# A Nanobody Interface with a DUF4279 Domain Protein

A tryptophan on a loop offers a broad aromatic surface at an otherwise largely acidic site on the target, a DUF4279 domain-containing protein from Bacillales. The binder is a nanobody that meets this site with its framework and its binding loops, CDR1, CDR2 and CDR3. All structures and binding effects described here are computed predictions, with no experimental measurement behind them.

Target sequence: MSLASYIGCNVEIPLTDPDSNDVIVFGPCFSDESMLEIVQDYQFQTNYTYEVSTNWGIELVEWQNVKEKKEAKEKLLTLCKIMESYLEDGDYFELFSCWVGDEDKERVGELNLKINHFNIDELCIPERTLVRIEK

Starting nanobody: QVQLVESGGGSVQAGGSLRLSCAASGVTGRLVAMGWFRQAPGKQREFVAAIMLVAGRTYYADSVKGRFTITRDNAKNTMYLQMDSLKPEDTAVYYCNALVFESPYSAQNYWGQGTQVTVSS

Predicted starting complex, target first:
């Protein structure tokens, strides 16, 4: 059972080289094209959908160990830095993490964040949370 | 405003069982998850078990898998931890945790005051 992470945005992003060792990779990891369509249809308002899971999705919860929390925080901050380079001021992207197979399931919550204006150490993002992240 | 009340702690011989309860009250938002953490003297607080209430998905620390079972009462905001095959290393204060979406865009963790579990050799 794997945790996948997806983003939605209104800009096209080049897929990452499949051999990349980057912390954030745009491209298939746990999901196929049909899952991207499901996530776009059920969860996102934006026009382009990408998987961004490298070896595990982005979740920030108290029941993670220290290593898992550190890795998830690094992934989210890195993702925000990358998206900042693609987005115009006032634009946004959407983030949704779920266990594979839950892409069409009801959200447990919604969060609005502004890039570089949130406290990563106080942030809670459980599975099936729609996160809108603005530049 | 959100209050978590643990009960069911106590002393037991190794190999014994205990059942912890946690009742949540004052929840005005959406209760998303509940869980148990524990802290032994001189150690950091560690995760024990959690349940995502909508999905029904359960999580366990490796040290308790197969011995502890987390459940909930669907009619109440109450969570239980059945602890079987208890070992002296399970001795700790056990804390209830709840994750609540308080406003449309705010998620918060709440903690109980803890209940002592002591397992004798």
């Amino acid at each position: 059972m794997s945790l996948a992470s997806y983003i939605g945005c209104n800009v096209e992003i080049p897929l990452t080289d499949p051999d990349s060792n980057d912390v954030i990779v745009f491209g298939p990891c746990f999901s196929d094209e049909s899952m991207l369509e499901i996530v776009q249809d059920y969860q996102f308002q934006t026009n382009y959908t990408y998987e961004v899971s490298t070896n595990w999705g982005i979740e920030l919860v108290e029941w993670q160990n220290v290593k898992e929390k550190k890795e998830a925080k690094e992934k989210l901050l890195t993702l925000c830095k990358i998206m900042e380079s693609y987005l115009e001021d006032g634009d946004y992207f959407e983030l949704f993490s779920c266990w594979v197979g839950d892409e069409d399931k009801e959200r447990v919550g919604e969060l609005n964040l502004k890039i570089n204006h949130f406290n990563i150490d106080e942030l809670c993002i459980p599975e099936r949370t729609l996160v809108r992240i603005e530049k | 405003q959100v209050q978590l009340v643990e009960s069911g702690g106590g002393s037991v011989q190794a190999g014994g069982s205990l059942r912890l309860s946690c009742a949540a009250s004052g929840v005005t938002g959406r209760l998303v998850a509940m869980g148990w953490f524990r802290q032994a003297p001189g150690k950091q607080r560690e995760f024990v078990a959690a349940i995502m209430l909508v999905a029904g998905r359960t999580y366990y620390a490796d040290s308790v898998k197969g011995r502890f079972t987390i459940t909930r009462d669907n009619a109440k905001n109450t969570m239980y931890l059945q602890m079987d095959s208890l070992k002296p290393e399970d001795t700790a204060v056990y804390y209830c945790n709840a994750l609540v979406f308080e406003s449309p865009y705010s998620a918060q963790n709440y903690w109980g005051q803890g209940t002592q579990v002591t397992v004798s050799s």

Numbering is sequential along each chain and follows no antibody scheme. In the starting model, that tryptophan, target Trp63, lies against binder Ala33, Phe47, Ala50, Met52 and Tyr59. Every swap is in the binder, and each candidate is built from and compared with the best design so far.

## CDR3 and the target strands

The first candidate carries p.Phe101His + p.Ser106Arg. Binder Phe101 rests on target Gly109, Leu111, Pro126 and Thr129, while Ser106 only grazes target Glu110 and Leu111. Predicted binding is greatly reduced. His101 retains only target Gly109, Arg106 finds no lasting partner, and binder Arg30 loses its salt bridge to target Glu106. A smaller, more polar ring probably covers this mostly nonpolar patch poorly, although the effects of the swaps cannot be separated.

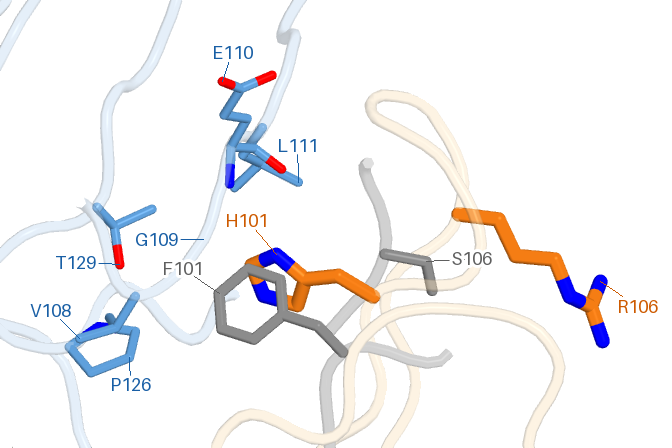
The p.Phe101His + p.Ser106Arg swaps near target Gly109, Leu111, Pro126 and Thr129, with old side chains gray, new ones orange and target residues blue. Dashes in these pictures mark polar contacts in a single prediction; the text counts only contacts that most of the models share.

The swap p.Pro104Thr replaces a proline that lightly brushes target Glu110. This candidate is superior by the score and becomes the best design so far. Thr104 hydrogen-bonds to target Asn112, including a link from backbone to backbone. Proline lacks an amide hydrogen and restricts the chain, so its replacement plausibly lets CDR3 pair with the target strand.

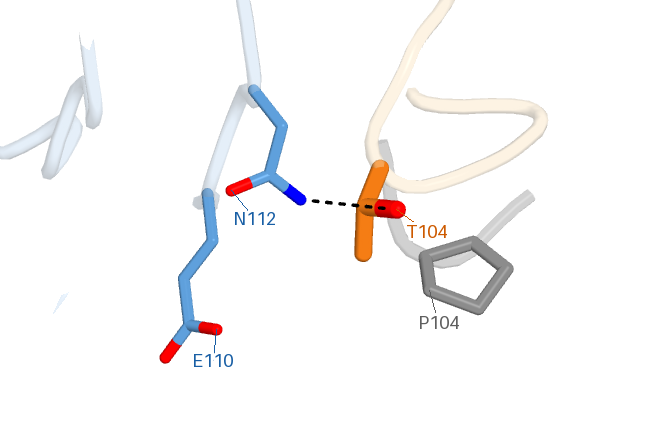
The p.Pro104Thr swap beside target Glu110 and Asn112.

With Thr104 in place, p.Tyr105Glu changes the neighboring ring, which lies against target Asn112. Predicted binding is essentially unchanged, and the swap is not kept. Glu105 only skims target Leu111 and Asn112, suggesting that the tyrosine's packing contributes little.

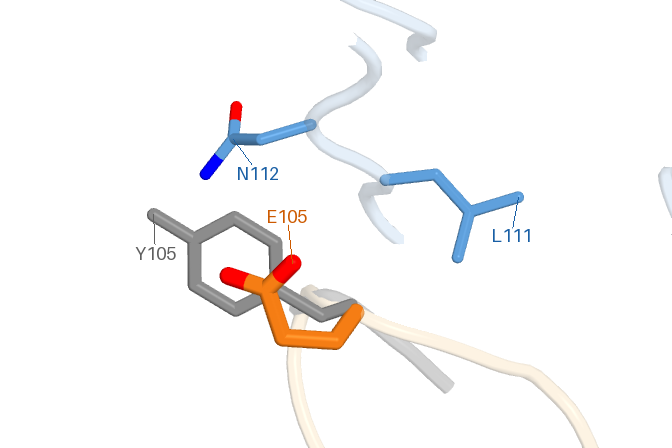
The p.Tyr105Glu swap beside target Leu111 and Asn112.

The next candidate combines p.Ala55Glu + p.Leu99Asp + p.Phe101Ser. Ala55 scarcely reaches target Arg128, Leu99 sits on target Cys124 and Pro126, and Phe101 covers the adjoining patch. The result is far inferior by the score, and the nanobody can no longer be placed reliably on the target. Loss of hydrophobic bulk in CDR3 is a likely cause, but there are no dependable contacts to confirm it.

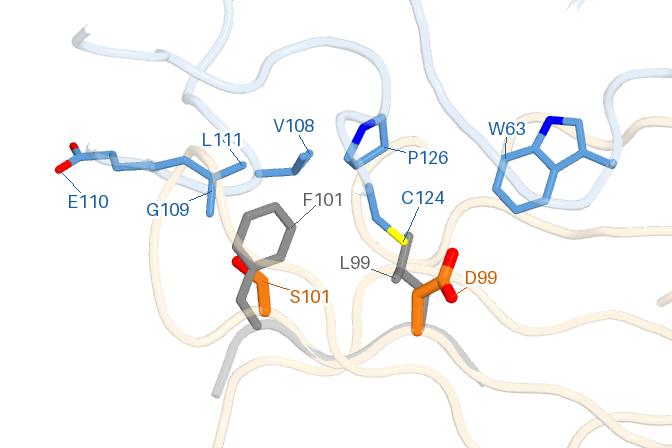
The p.Leu99Asp + p.Phe101Ser swaps laid onto the earlier design's pose, near target Leu111, Cys124 and Pro126.

## The target tryptophans and the surface around them

In p.Tyr59His + p.Tyr105Phe + p.Asn109Asp, the original Tyr59 leans on target Trp63 and hydrogen-bonds to target Trp99 and Glu127. Tyr105 touches target Asn112, and Asn109 touches target Glu62. Predicted binding is reduced. His59 and Phe105 preserve the packing, but the hydrogen bonds from position 59 disappear and Asp109 puts a negative charge beside target Glu62. Either change could account for the decline.

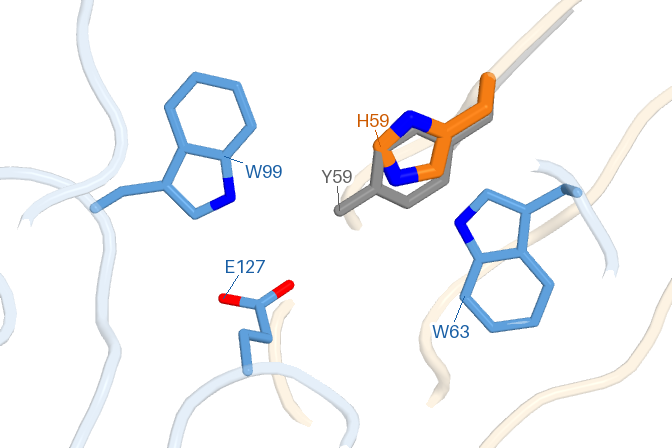
The p.Tyr59His swap among target Trp63, Trp99 and Glu127.

On its own, p.Phe101Tyr adds a hydroxyl to the ring that contacts target Gly109, Leu111, Pro126 and Thr129. By the score, the candidate is far inferior. Tyr101 gains a hydrogen bond to target Thr129 and contact with target Glu110, but leaves target Leu111. The hydroxyl may displace the ring or be costly to shield from water, a penalty that a new hydrogen bond need not repay.

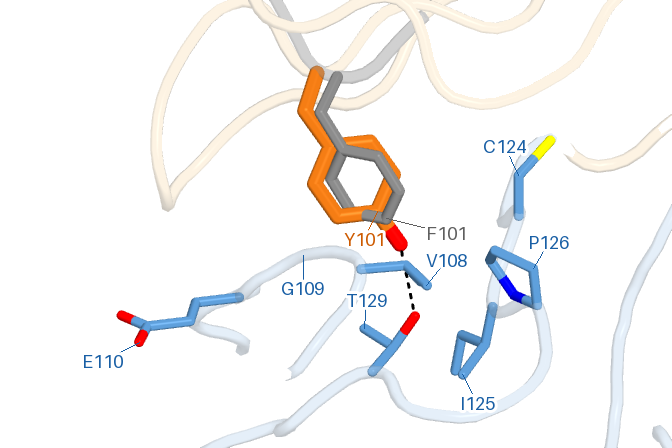
The p.Phe101Tyr swap with target Gly109, Glu110, Pro126 and Thr129.

Another candidate introduces p.Arg57Val + p.Tyr59Thr + p.Ser103Asn. Arg57 lies along target Trp99 and forms salt bridges with target Asp102 and Glu127, though it also approaches the positive target Arg128. Tyr59 spans the target tryptophans, and Ser103 grazes target Glu110 and Leu111. Predicted binding is sharply reduced. Neither Val57 nor Thr59 holds a stable contact, whereas Asn103 behaves much like serine, so the shortened CDR2 side chains are the likelier cause.

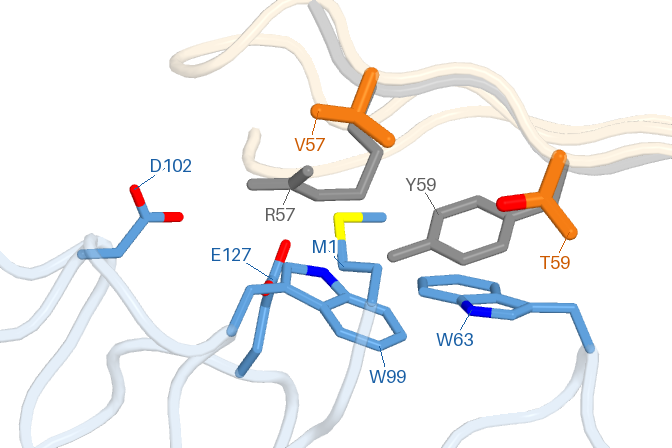
The p.Arg57Val + p.Tyr59Thr swaps facing target Trp63, Trp99, Asp102 and Glu127.

The combination p.Arg57Gln + p.Tyr59Trp + p.Phe101Leu alters the arginine paired with target Asp102 and Glu127, the tyrosine on target Trp63 and the phenylalanine over target Pro126. It is far inferior by the score and yields no trustworthy bound arrangement. Lost charge, added bulk and a missing aromatic ring could each contribute.

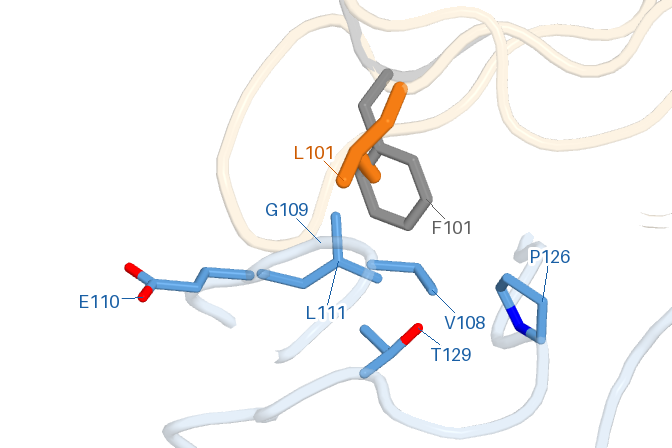
The p.Phe101Leu swap laid onto the earlier design's pose, near target Gly109, Leu111, Pro126 and Thr129.

## CDR1, CDR2 and the acidic loops

In CDR1, p.Arg30Leu removes a side chain that hydrogen-bonds to the backbone of target Arg107 and Val108. Predicted binding is about the same, and arginine stays. Leu30 makes only glancing contact with target Val108 and Gly109. The lost bonds seem to be worth little, perhaps because water can replace them.

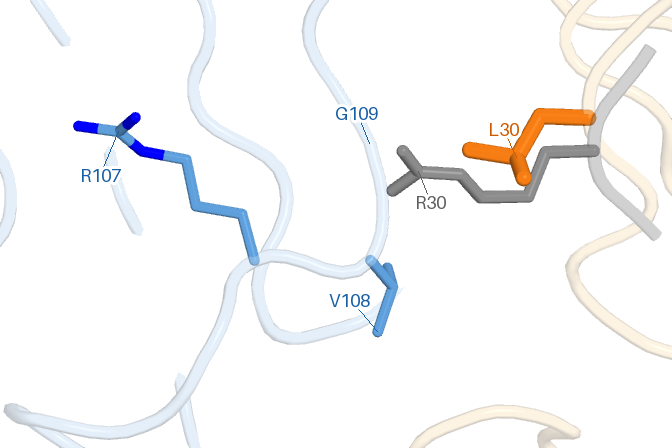
The p.Arg30Leu swap beside target Arg107, Val108 and Gly109.

In CDR2, p.Arg57Leu makes the same exchange at the arginine that meets target Trp99, Asp102 and Glu127. Here predicted binding is reduced. Leu57 touches target Met1 and Trp99 but cannot form salt bridges, and binder Tyr59 loses its hydrogen bond to target Glu127. Nonpolar packing appears not to substitute for charge pairing at this position.

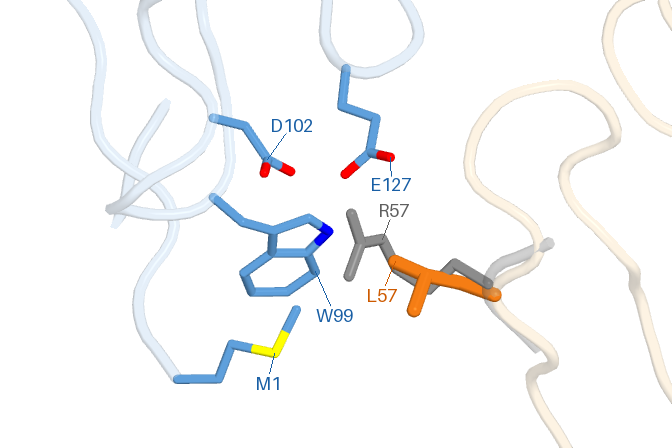
The p.Arg57Leu swap among target Met1, Trp99, Asp102 and Glu127.

The candidate p.Met52Glu + p.Ser103Asn + p.Gln108Arg changes a methionine in contact with target Trp63, Val108, Pro126 and Glu127. Binder Ser103 only skims the target, and Gln108 has no regular partner there. The candidate is superior by the score, and all three swaps are carried forward. Glu52 still lies against target Trp63 and Glu127, but its charge is close to those of target Glu59 and Glu127. Asn103 and Arg108 add no contacts, while binder Phe101 gains target Val108 and Tyr59 loses its bond to target Glu127. These mixed changes do not explain the improvement.

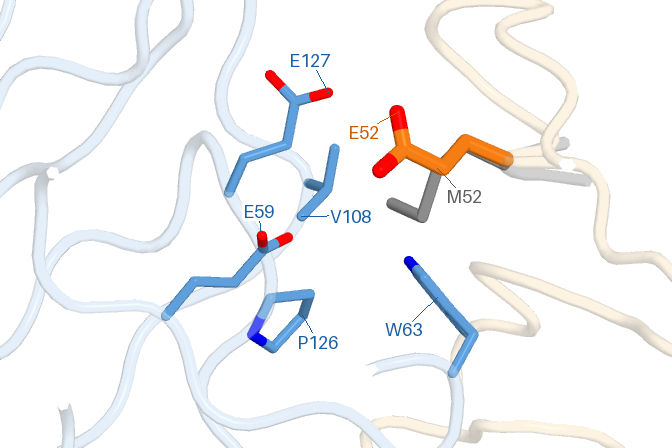
The p.Met52Glu swap with target Glu59, Trp63, Val108, Pro126 and Glu127.

From this design comes p.Ala50Ile + p.Glu52Tyr + p.Ala55Pro. Ala50 and Glu52 both touch target Trp63, and Ala55 brushes target Glu127 and Arg128. Predicted binding is effectively unchanged, so the swaps are set aside. Ile50 stays on target Trp63, Pro55 remains peripheral, and Tyr52 removes the crowding of negative charges while reaching target Val108 and Pro126. Binder Ala33 and Tyr59, however, lose target Trp63, so gains and losses may cancel.

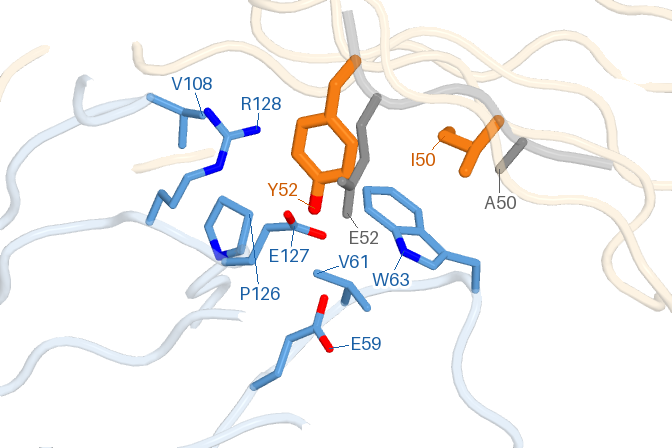
The p.Ala50Ile + p.Glu52Tyr swaps near target Trp63, Val108, Pro126 and Glu127.

## The surface around target Val108 and Pro126

In p.Arg30Val + p.Leu99Ile, the outgoing arginine forms a salt bridge with target Glu106 and bonds to the nearby backbone, while the leucine rests on target Cys124 and Pro126. The pair is inferior by the score. Val30 hardly reaches target Val108, Ile99 trades target Pro126 for Trp63, and binder Glu52 loses that tryptophan. The earlier tolerance of leucine at position 30 points toward the altered branching at 99, although valine may also carry a cost.

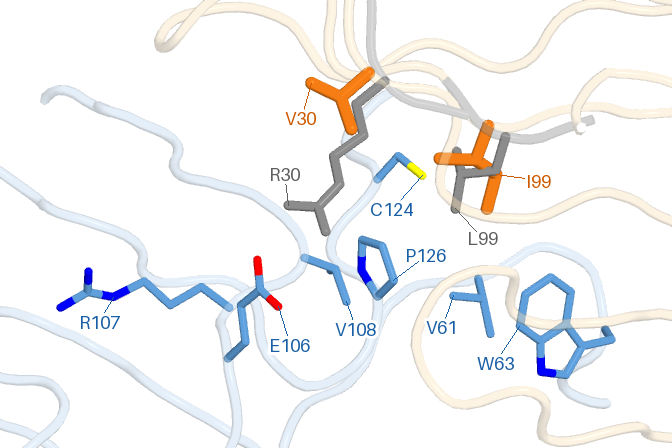
The p.Arg30Val + p.Leu99Ile swaps with target Trp63, Glu106, Val108, Cys124 and Pro126.

The single swap p.Leu99Arg changes the same leucine over target Cys124 and Pro126. Predicted binding is greatly reduced, and the model settles on no reliable complex. A long, charged side chain probably fits this nonpolar spot badly, despite the acidity of the wider site.

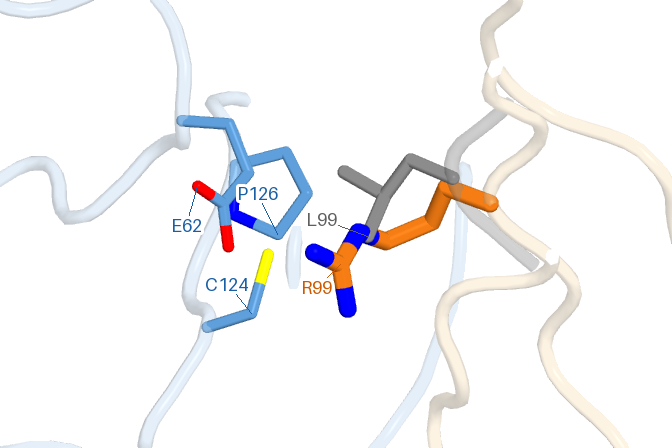
The p.Leu99Arg swap near target Glu62, Cys124 and Pro126.

The swaps p.Val32Ala + p.Val54Leu shorten one valine and lengthen another, both in contact with target Val108. Predicted binding is improved, and this becomes the best design so far. Ala32 largely withdraws, while Leu54 keeps target Val108 and extends to target Glu106. The added reach is a plausible explanation, though a benefit from the smaller residue at 32 cannot be excluded.

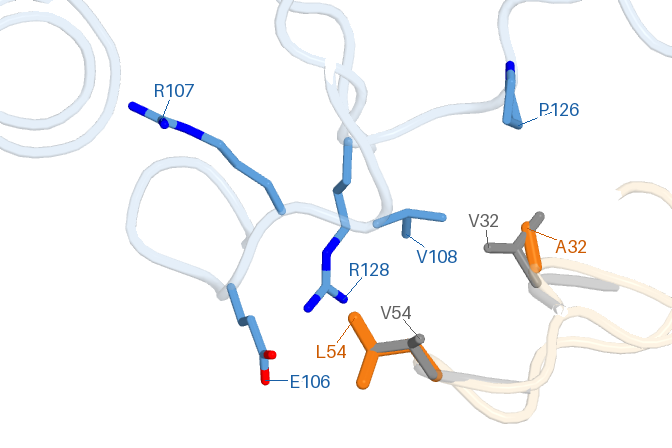
The p.Val32Ala + p.Val54Leu swaps around target Glu106, Arg107 and Val108.

## CDR2 and the base of CDR3

The candidate p.Arg57His + p.Asn109Glu replaces the arginine on target Trp99, Asp102 and Glu127, together with the asparagine against target Glu62. It is far inferior by the score. His57 keeps target Trp99 and hydrogen-bonds to target Glu127, but the salt bridges are gone. Glu109 brings its charge close to target Glu62 and touches target Cys124, which binder Leu99 loses. Weaker attraction and new repulsion probably compound each other.

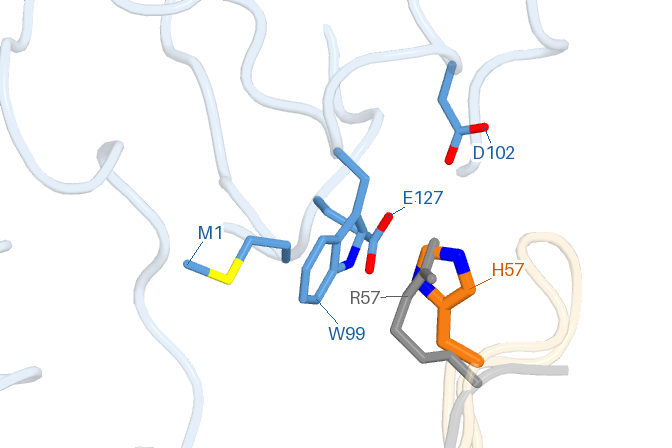
The p.Arg57His swap facing target Trp99, Asp102 and Glu127.

With p.Arg57Lys + p.Ala107Val, the partner of target Asp102 and Glu127 becomes a different basic residue, and an alanine on target Leu111 grows larger. Predicted binding is reduced. Lys57 holds target Trp99 and Glu127 but misses Asp102, while Val107 adds target Cys124 and binder Glu52 loses target Trp63. Arginine's broad guanidinium group may span the acids better than lysine's amine, though the valine could share responsibility.

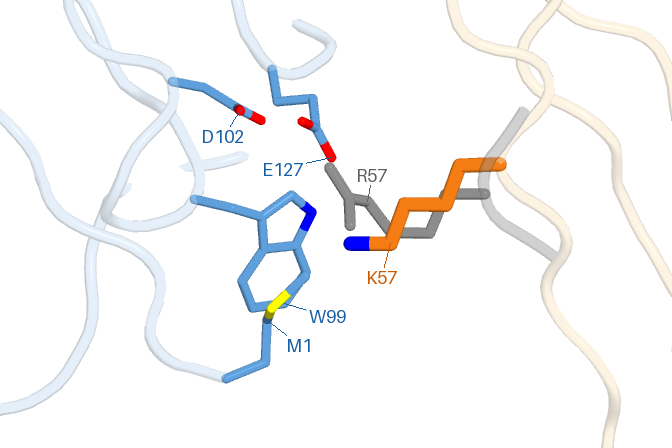
The p.Arg57Lys swap beside target Trp99, Asp102 and Glu127.

The swap p.Leu54Thr alters the leucine lying across target Glu106 and Val108. By the score this candidate is inferior, and leucine is retained. Thr54 touches only target Glu106, and binder Glu52 shifts from target Trp63 and Glu127 to target Val108 and a salt bridge with target Arg128. The decline despite that bridge suggests that a longer, nonpolar side chain suits position 54.

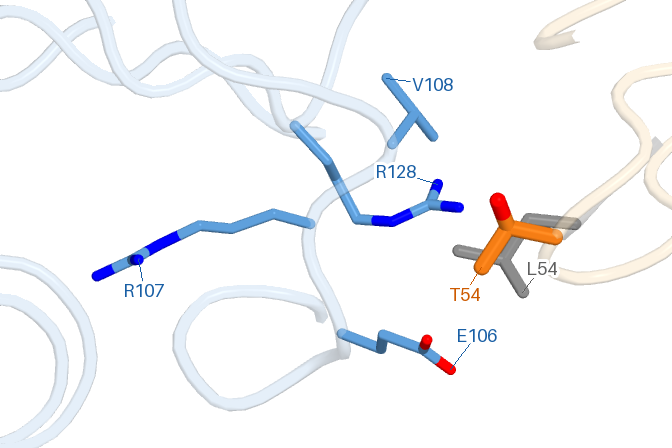
The p.Leu54Thr swap with target Glu106, Val108 and Arg128.

## The interface as a whole

The best design overall carries p.Val32Ala + p.Met52Glu + p.Val54Leu + p.Ser103Asn + p.Pro104Thr + p.Gln108Arg. It is far superior to the starting nanobody by the score, and its interface is predicted with confidence.

Final nanobody: QVQLVESGGGSVQAGGSLRLSCAASGVTGRLAAMGWFRQAPGKQREFVAAIELLAGRTYYADSVKGRFTITRDNAKNTMYLQMDSLKPEDTAVYYCNALVFENTYSARNYWGQGTQVTVSS

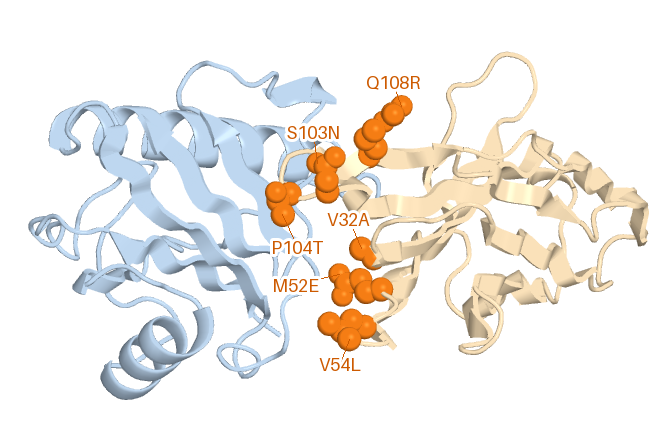
The final complex, with the target pale blue, the binder pale orange and side chains that differ from the start shown as orange spheres.

The predictions favor a binder with closely fitted hydrophobic side chains in CDR3: leucine at 99 on target Cys124 and Pro126, and phenylalanine at 101 across target Leu111, Pro126 and Thr129. At 104 they prefer threonine to proline, probably for its backbone pairing with target Asn112. In CDR2 they favor arginine at 57, joining target Trp99, Asp102 and Glu127, and leucine at 54 against target Glu106 and Val108. Tyrosine at 59 also appears useful, although it is only ever changed alongside other residues.

Binder positions 30, 50, 52 and 105 seem more permissive. The changes to avoid, according to the predictions, are polar or charged groups at 99 and 101, even a single hydroxyl on the ring, and the loss of arginine at 57. On the weaker evidence of combined swaps, they also disfavor an acidic residue at 109, where it would face target Glu62.